Minibinder variants against a cyclic nucleotide-binding protein: what each edit did at the interface

The target is a cyclic nucleotide-binding protein from Rhodospirillaceae bacterium.

Target sequence: MDTDINQEVALLRKTPLFENVELAKLKLLAFASERLIFHPGQVVFKQGETGDAAYLILNGEARVTVEGASGELELARVREHEIVGEIAILCDAPRIATIIAETELSTLRISKDLFLSLIEEFPKVAIEVIRELARRLQSSNMQLQSVKARGPGD
Starting binder: HHHHHQVFKVLIIILKALLNIFKKVKHHGHSKEKEIFFKVKKLLKEEIAVFIANGNGDNEDFVKYFAFIFDIFAKSN

A model of the two together, with the target as the first chain:
């Protein structure tokens, strides 16, 4: 029991998101959160579903996809130390994308209420979420430029 | 085009998420938070400039998207 919690806390401390969160709070976060393991091809959550949690990737890789006209469109890959599912919580909106395990994927499921409280209590957590969203915005803008080169004109 | 439309939708909701989290971080006096906030605003300005330079400035969805960005900068005043 202590070994499992200590392993989770060690992983959390390596995550930039929790860089300035004190050890006692990290232990509470690990205790209050659920560790979930997904096998390759398993869906973490699906586009359109109600979002009540964010998932921190402890190990592995997942694909971020949306439904396009000709099927699944991969927008990004997410890896160790990254968080997914936060947008649905922040916008009080359905999941905007499907997350599928590419490898064996170990995650920590953080409830909506806990995630929001972390952002409010720890400014560094909020800032790291902002950094992640800014990177995704940049990526989306680059993808739009690629589509624009083929498409709609001036 | 369906791919262009999906990427637009993702971009718009990312902007909404940024607006909402900025509301939760508001009014911090700590210089580290202000520095990161400035860097994100600079990144957003650069991405908007690229977006406009690629001929997207009069797109209806972009007009809505630009309004969200403007709100972010106005509230972070």
């Amino acid at each position: 029991m202590d070994t499992d919690i200590n392993q989770e806390v060690a992983l959390l401390r390596k995550t930039p998101l929790f860089e300035n969160v004190e050890l006692a709070k990290l232990k509470l976060l690990a205790f209050a959160s659920e560790r979930l393991i997904f096998h390759p091809g398993q869906v973490v959550f699906k586009q359109g579903e109600t979002g009540d949690a964010a998932y921190l990737i402890l190990n592995g890789e997942a694909r971020v996809t949306v439904e396009g006209a000709s099927g699944e469109l991969e927008l990004a890959r997410v890896r160790e130390h990254e968080i997914v599912g936060e947008i649905a919580i922040l916008c009080d909106a359905p999941r905007i994308a499907t997350i599928i395990a590419e490898t064996e994927l170990s995650t920590l499921r953080i409830s909506k209420d806990l995630f929001l409280s972390l952002i409010e209590e720890f400014p560094k957590v909020a800032i790291e979420v902002i950094r992640e969203l800014a990177r995704r915005l940049q990526s989306s803008n680059m993808q739009l430029q690629s589509v624009k080169a083929r498409g709609p004109g001036d | 085009h369906h791919h262009h439309h999906q990427v637009f939708k993702v971009l718009i909701i990312i902007l909404k998420a940024l607006l909402n989290i900025f509301k939760k971080v508001k009014h911090h006096g700590h210089s580290k938070e202000k520095e990161i906030f400035f860097k994100v605003k600079k990144l957003l300005k650069e991405e908007i400039a690229v977006f406009i330079a690629n001929g997207n400035g009069d797109n209806e969805d972009f007009v809505k998207y630009f309004a969200f960005i403007f709100d972010i900068f106005a509230k972070s005043n």

Every structure and binding effect below came out of a computer, and none was measured at the bench.

1. The first variant carried three edits, I14R, L15F and F51W. Together they were predicted to weaken binding, so the starting design stayed the best design so far. In that design I14, on the binder's helix 1, packed against the target's L133, R136 and L137, and its neighbor L15 also touched L137. F51, on helix 2, only grazed the target's N141 and L144. The variant's predicted complex was too uncertain to read new contacts from. A likely factor is I14R, which puts a positive charge next to the target's own R136, but the three edits were never separated.

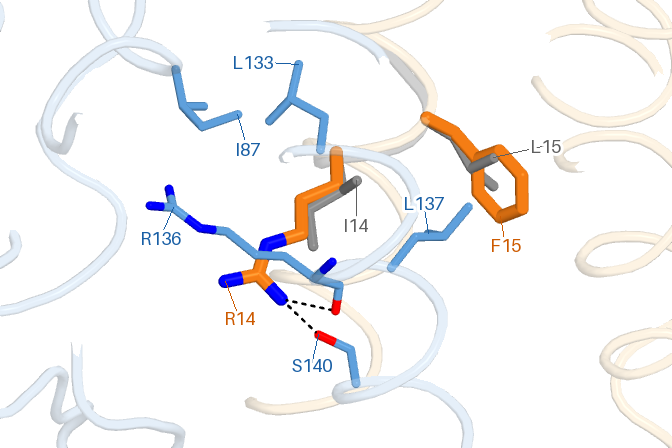
Close-up of I14R and L15F, with the old side chains in gray, the new ones in orange and the target's residues, including L133, R136 and L137, in blue. Throughout, dashed lines are the polar contacts of just the one model drawn; the text counts only contacts that most of the models share.

2. Next came I13V with V25P, both on helix 1. The modelled interface deteriorated, and neither edit was kept. I13 had been packing on the target's I87, C91 and I96, while V25 sat at the edge, lightly touching A126 and I130. No reliable contacts could be read for the variant. Valine is only slightly smaller than isoleucine, whereas proline tends to disrupt a helix when placed inside one, so V25P is the more probable culprit, though the pair can't settle it.

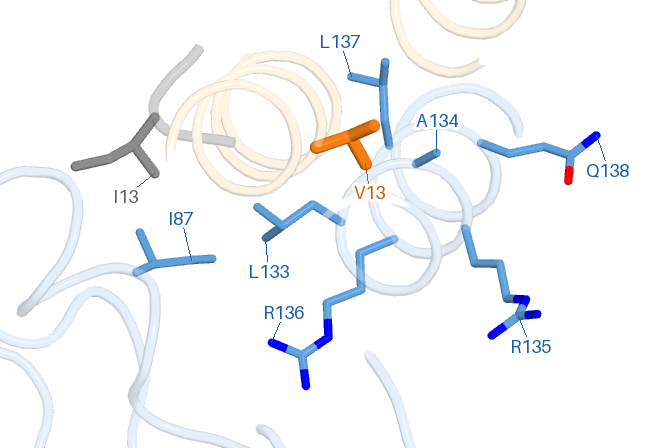
Close-up of I13V, laid onto the earlier design's pose, with I87, L133 and L137 among the target residues drawn.

3. This variant paired H2W, near the start of helix 1, with V50Y on helix 2. It underperformed the best design so far in silico and was dropped. H2 had rested on the target's A69, a small loop residue, and V50 had made only slight contact with N141 and Q145. Both edits swap in a much bulkier aromatic side chain. Perhaps there was too little room for one or both, but the model gave no dependable placement that would show it.

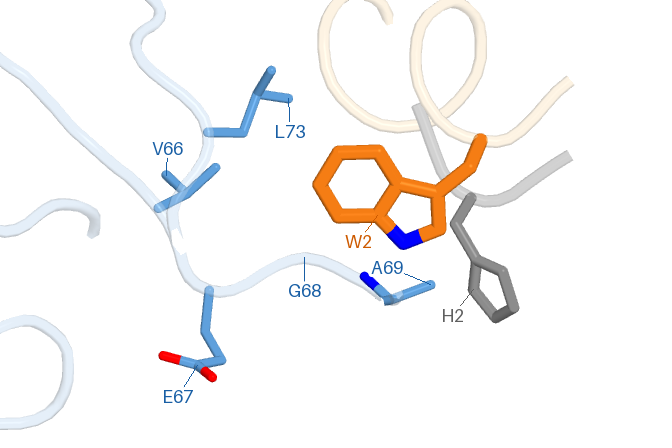
Close-up of H2W, with the target's V66, E67, G68, A69 and L73.

4. H4L, I13N and K24Q, all on helix 1, were tried together. The set was predicted to be tolerated, with no real change either way, and the best design so far was left as it was. L4 kept H4's contacts with the target's L144 and V147 and added K148. N13 held on to I96 but lost I87 and C91. Q24 gave up the salt bridge K24 had made with E120 and only skimmed L116 and I119. Elsewhere, the binder's N54 gained a hydrogen bond to Q145. The gains and losses may have offset each other.

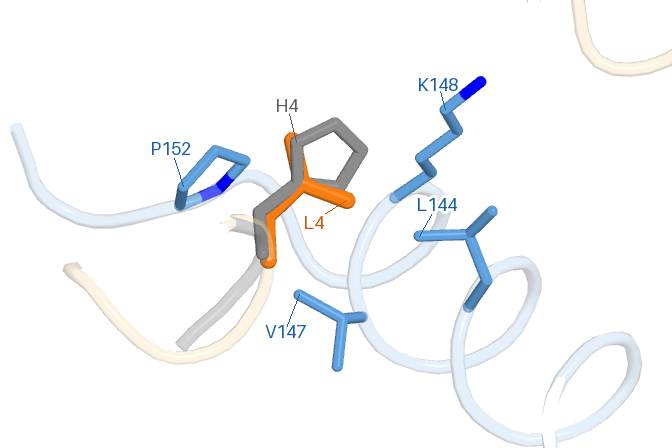
Close-up of H4L, with the target's L144, V147, K148 and P152.

5. E47K on helix 2 was combined with N56S in a loop. The combination was predicted to be damaging, so neither edit went forward. E47 had been one of the binder's best-connected polar residues: it packed on the target's Q138 and hydrogen-bonded to N141 through both its side chain and its backbone. N56 merely brushed K148. Lysine reverses the charge at 47, which probably suits those polar contacts poorly, but the variant's pose was too unsure to confirm this.

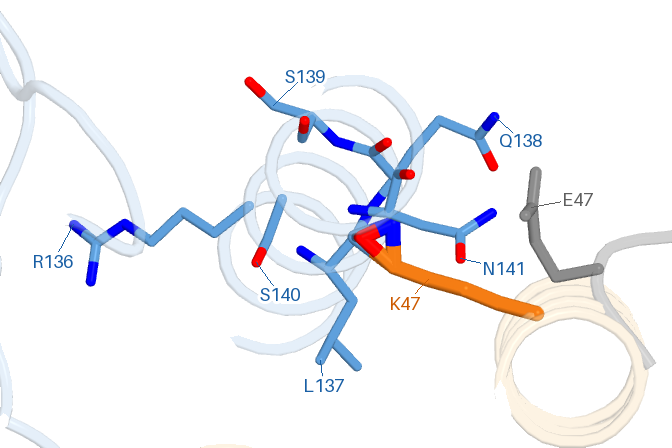
Close-up of E47K, with the target's Q138, S140 and N141 among the residues drawn.

6. L18Q, on helix 1, was tested alongside F51M on helix 2. Binding was predicted to weaken, and the best design so far held its place. L18 had packed on the target's I130 and L133, two greasy residues, while F51 had little contact with N141 and L144. Glutamine is polar, and burying it against I130 and L133 would plausibly cost more than trimming a side chain at the rim. That remains an inference, since the model settled on no trustworthy arrangement.

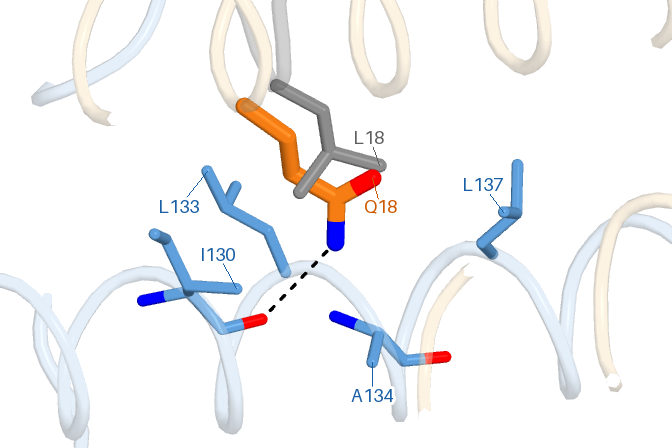
Close-up of L18Q, with the target's I130, L133, A134 and L137.

7. A single edit, N20K on helix 1, made up this variant. It was predicted to be harmless: the outcome was level with the best design so far, which was not replaced. The side chain of N20 had hydrogen-bonded to the backbone of the target's L90. K20 lost that bond and just skirted L90 and C91, and the binder's K24 also let go of L116. Because the edit stood alone, it suggests that this hydrogen bond contributes little by itself in the model.

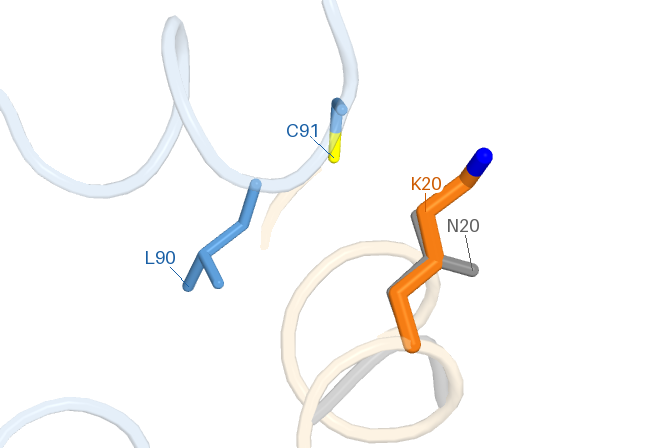
Close-up of N20K, with the target's L90 and C91.

8. Here V10Y and H28S, both on helix 1, were introduced together. The pair outperformed the best design so far in silico and took its place, so both edits carried forward. V10 had touched only the target's L75; Y10 reached V64, L75 and I96. S28 lost the contact H28 had made with P123, and the binder's V50 now packed on N141. The larger aromatic ring at 10 covers more hydrophobic surface, which probably helped, although H28S was not tested separately.

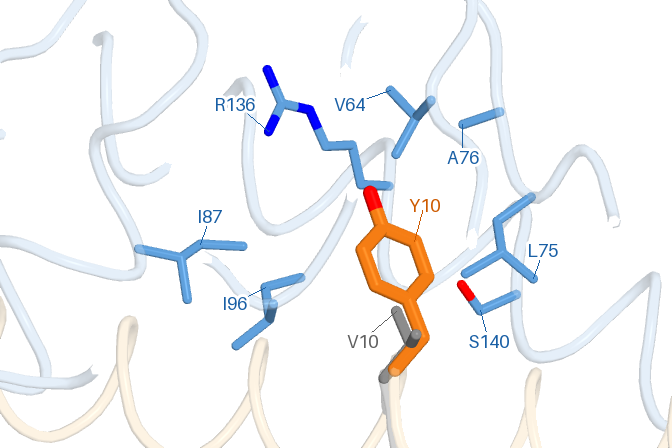
Close-up of V10Y, with the target's V64, L75 and I96 among the residues drawn.

9. A17Y on helix 1 came with F51N on helix 2. The result was predicted to be severely damaging, far below the best design so far, and both edits were discarded. A17 had fitted against the target's I87 and L90, and F51 had packed on N141. No believable set of contacts emerged for the variant. Tyrosine is far larger than alanine, so crowding against I87 and L90 is a reasonable suspicion, with the caveat that F51N changed at the same time.

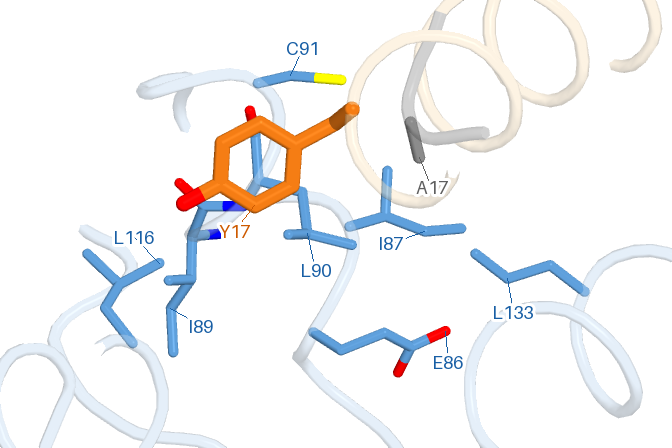
Close-up of A17Y, laid onto the earlier design's pose, with I87, L90, C91 and L133 among the target residues drawn.

10. This variant had one edit, L11M on helix 1. It was predicted to strengthen binding and became the best design so far. L11 had packed on the target's L137, S140 and N141. M11 kept all three and added L144, while the binder's H4 lost its contact with V147. With nothing else altered, the predicted gain belongs to this edit. Methionine's longer, flexible side chain may simply reach L144 without giving up its older neighbors.

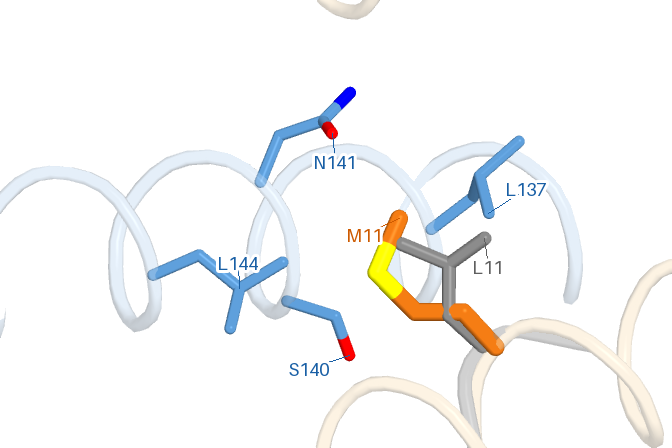
Close-up of L11M, with the target's L137, S140, N141 and L144.

11. Three helix 1 edits were made at once: V7I, I14T and A17I. The modelled interface deteriorated sharply, and none of them was kept. V7 had packed on the target's S140, Q143 and L144; I14 on L133, R136 and L137; A17 on I87 and L90. The variant's placement on the target could not be trusted. Extra bulk at 17 is again a fair suspect, but I14T also removes hydrophobic surface, and the trio doesn't divide the blame.

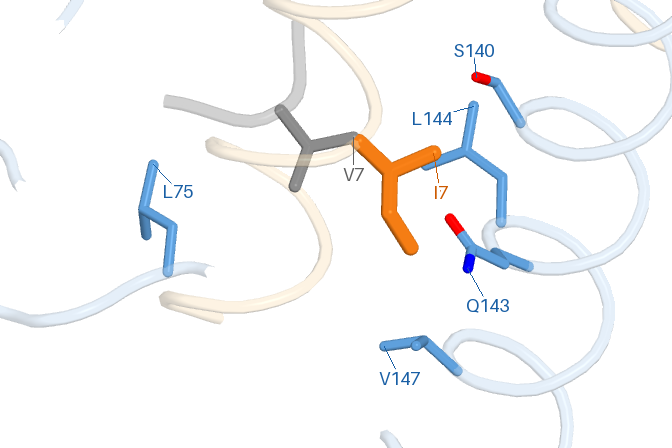
Close-up of V7I, with the target's L75, S140, Q143, L144 and V147.

12. K16Q on helix 1 was joined by L44Q on helix 2. The two were predicted to be harmful, leaving the best design so far unchanged. The contacts don't explain why. Q16 still packed on the target's C91, just as K16 had, and position 44 had no steady contact with the target before or after. The binder's N20 even gained packing on L90. The cause could lie within the binder itself, where swapping leucine for a polar residue can matter, but nothing here shows that directly.

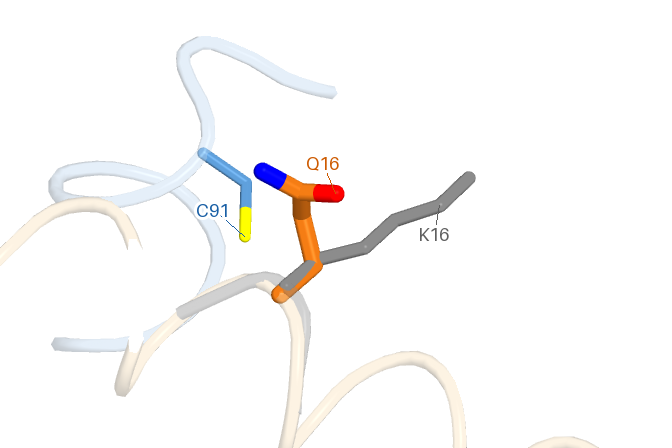
Close-up of K16Q, with the target's C91.

13. E47N and N54L, both on helix 2, were the next edits. The variant was predicted to bind less well and was set aside. E47 had hydrogen-bonded to the target's Q138 and packed on it; N47 touched L137 instead, with no hydrogen bond. N54 had lightly met Q145 and K148, and L54 had no steady contact. The binder's H3 lost V147, its F22 lost I130, and its K39 now sat near R131, a like charge. Asparagine is shorter than glutamate, which may be why Q138 was lost.

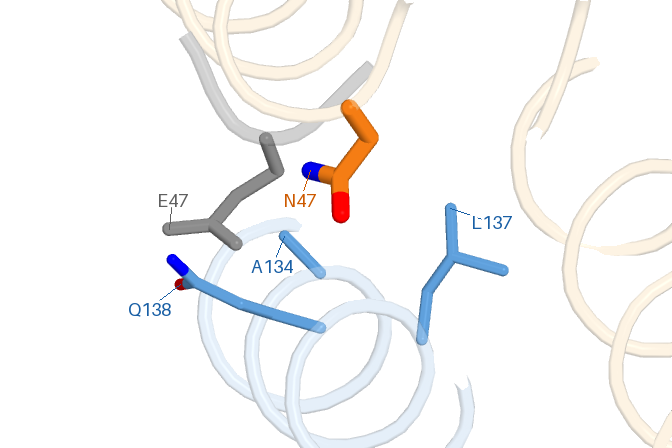
Close-up of E47N, with the target's A134, L137 and Q138.

14. A17V on helix 1 was made together with L43I on helix 2. It underperformed in silico, and the best design so far stood. On contacts alone, V17 looked like an upgrade, adding the target's C91 and L133 to I87 and L90. Yet I43 hardly met A134, where L43 had packed, and the binder's I21 and F22 lost I119 and I130. One reading is that the bulkier V17 pushed its surroundings slightly out of place, but L43I could equally have contributed.

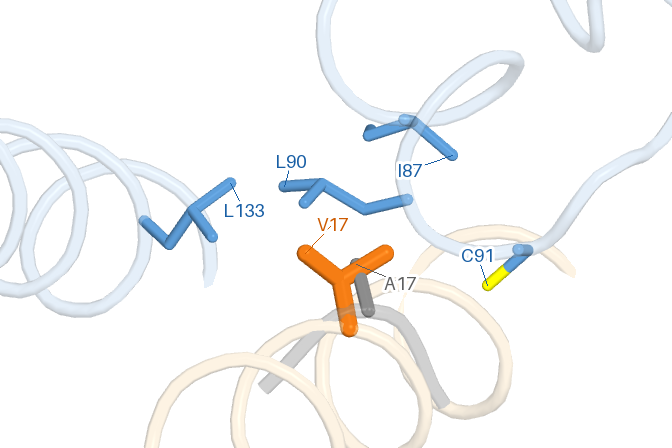
Close-up of A17V, with the target's I87, L90, C91 and L133.

15. H2D, at the start of helix 1, was tested alone. It was predicted to be neutral, and the best design so far was not updated. H2 had packed on the target's A69. D2 packed on both G68 and A69, and its side chain formed a hydrogen bond to the backbone of A69. The binder's E33 also gained I127, while its H30 lost P123. A small polar side chain appears to suit this loop, even though the better contacts brought no predicted gain.

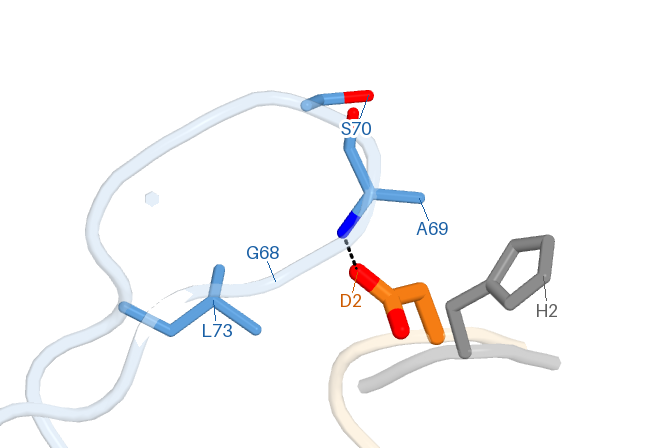
Close-up of H2D, with the target's G68, A69, S70 and L73.

16. This variant combined N20G and I21M on helix 1 with N54L on helix 2. Binding was predicted to drop, and all three edits were left behind. G20 had no steady contact, losing the hydrogen bond to the backbone of the target's L90. M21 kept I119, A126, V129 and I130 and added L90, and L54 packed on Q145 and K148. The binder's H3 lost V147. Since N20K had lost the same bond harmlessly, that loss is a weak explanation; glycine's flexibility within a helix is a possible one.

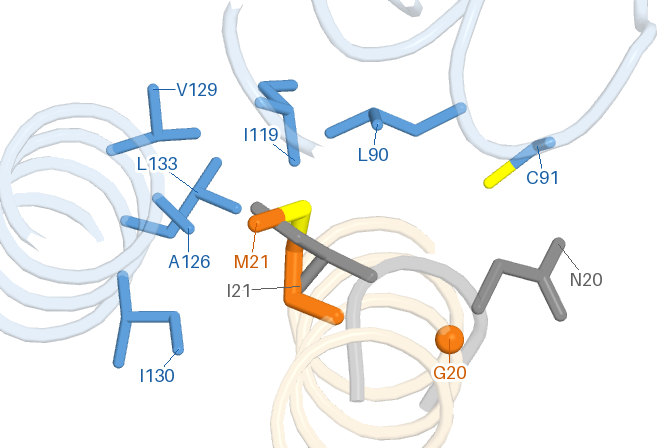
Close-up of N20G and I21M, with L90, I119, A126, V129 and I130 among the target residues drawn.

17. K24R on helix 1 was a lone edit. It was predicted to make no meaningful difference, so K24 remained. In the best design so far K24 had only lightly touched the target's L116. R24 packed on L116 and formed a salt bridge with E120. Both side chains are positively charged, so the chemistry facing E120 was largely preserved, which may be why the extra contacts counted for so little.

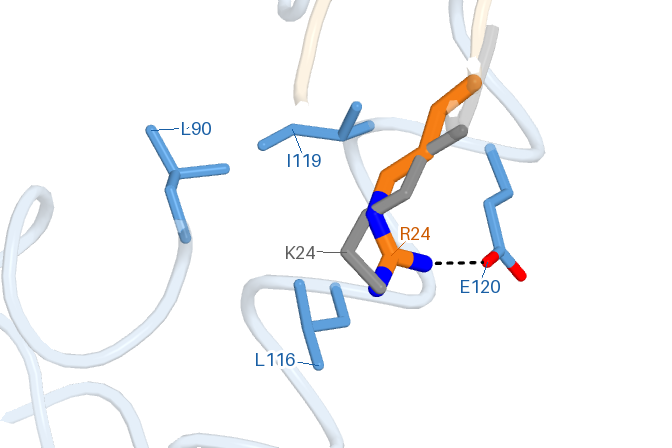
Close-up of K24R, with the target's L90, L116, I119 and E120.

18. I13D on helix 1 was paired with K39E on helix 2. The modelled interface improved, and the variant became the best design so far with both edits in it. I13 had packed on the target's I87 and I96; D13 kept only I96. K39 had no steady contact, whereas E39 formed a salt bridge with R131. Replacing a positive charge with a negative one near R131 is the likelier source of the gain, but the two edits were not tested apart.

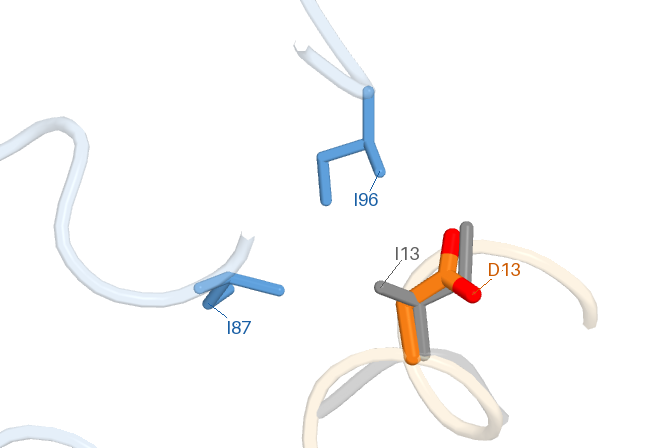
Close-up of I13D, with the target's I87 and I96.

19. H2D returned, this time with H4E, also on helix 1, and F62I on helix 3. The trio was predicted to be advantageous and replaced the best design so far. H2 had lost its steady contact by this stage; D2 packed on the target's G68, A69 and S70, and its side chain hydrogen-bonded to the backbone of A69 and S70. E4 exchanged H4's contact with L144 for one with K148, where opposite charges may help. Position 62 touched nothing before or after. The credit can't be divided among the three.

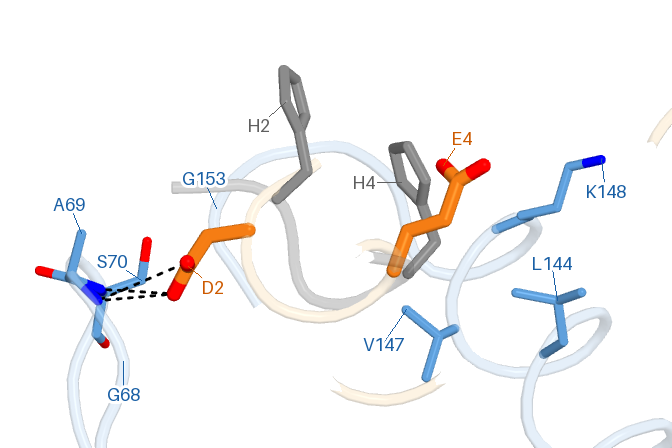
Close-up of H2D and H4E, with the target's G68, A69, S70, L144 and K148 among the residues drawn.

That last variant is the overall best, and it is predicted to bind far better than the starting design. It carries H2D, H4E, V10Y, L11M, I13D, H28S, K39E and F62I.

Final binder: HDHEHQVFKYMIDILKALLNIFKKVKHSGHSKEKEIFFEVKKLLKEEIAVFIANGNGDNEDIVKYFAFIFDIFAKSN

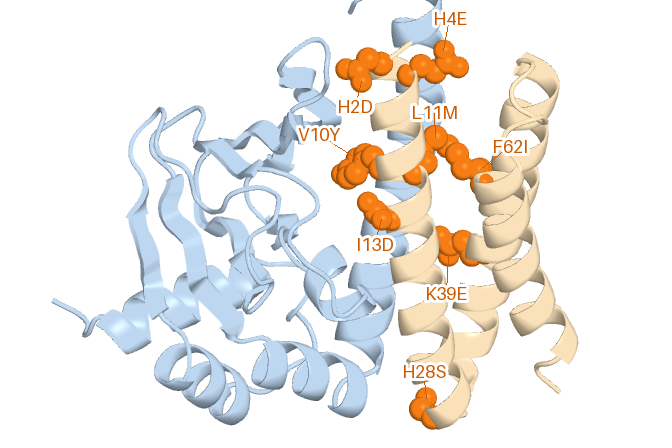
The whole final complex, with the target in pale blue, the binder in pale orange and the side chains that differ from the start as orange spheres.

What this target wants from a binder, as far as the predictions go, is a greasy helix 1 with well-placed charges around it. I14, L18 and I21 pack on the target's hydrophobic helix residues, such as L133 and I130. Polar replacements at 14 and 18 appeared only in variants that lost ground, always with other edits, so keeping these positions hydrophobic is the safer choice. Position 11 gives the clearest lesson: methionine beat leucine as a lone edit. A tyrosine at 10, near L75 and I96, is also favored, though it arrived with H28S.

Position 17 should stay small. Valine, isoleucine and tyrosine there all came in losing variants, each with company, and valine lost despite making more contacts.

At the edges, the predictions favor matching charge and polarity. Aspartate at 2 suits the loop around A69, glutamate at 4 sits by K148, and glutamate at 39 pairs with R131, with the doubt that each gain came from a group of edits. Glutamate at 47, which meets Q138 and N141, is worth keeping, since both replacements came in weaker variants. Position 13 can evidently be polar, while 20 and 24 accept some changes with little effect.

Avoid large aromatics at 2, proline within helix 1 and, more tentatively, a polar residue at 44. Above all, don't judge an edit by its contact list alone: several variants gained contacts without any predicted gain in binding.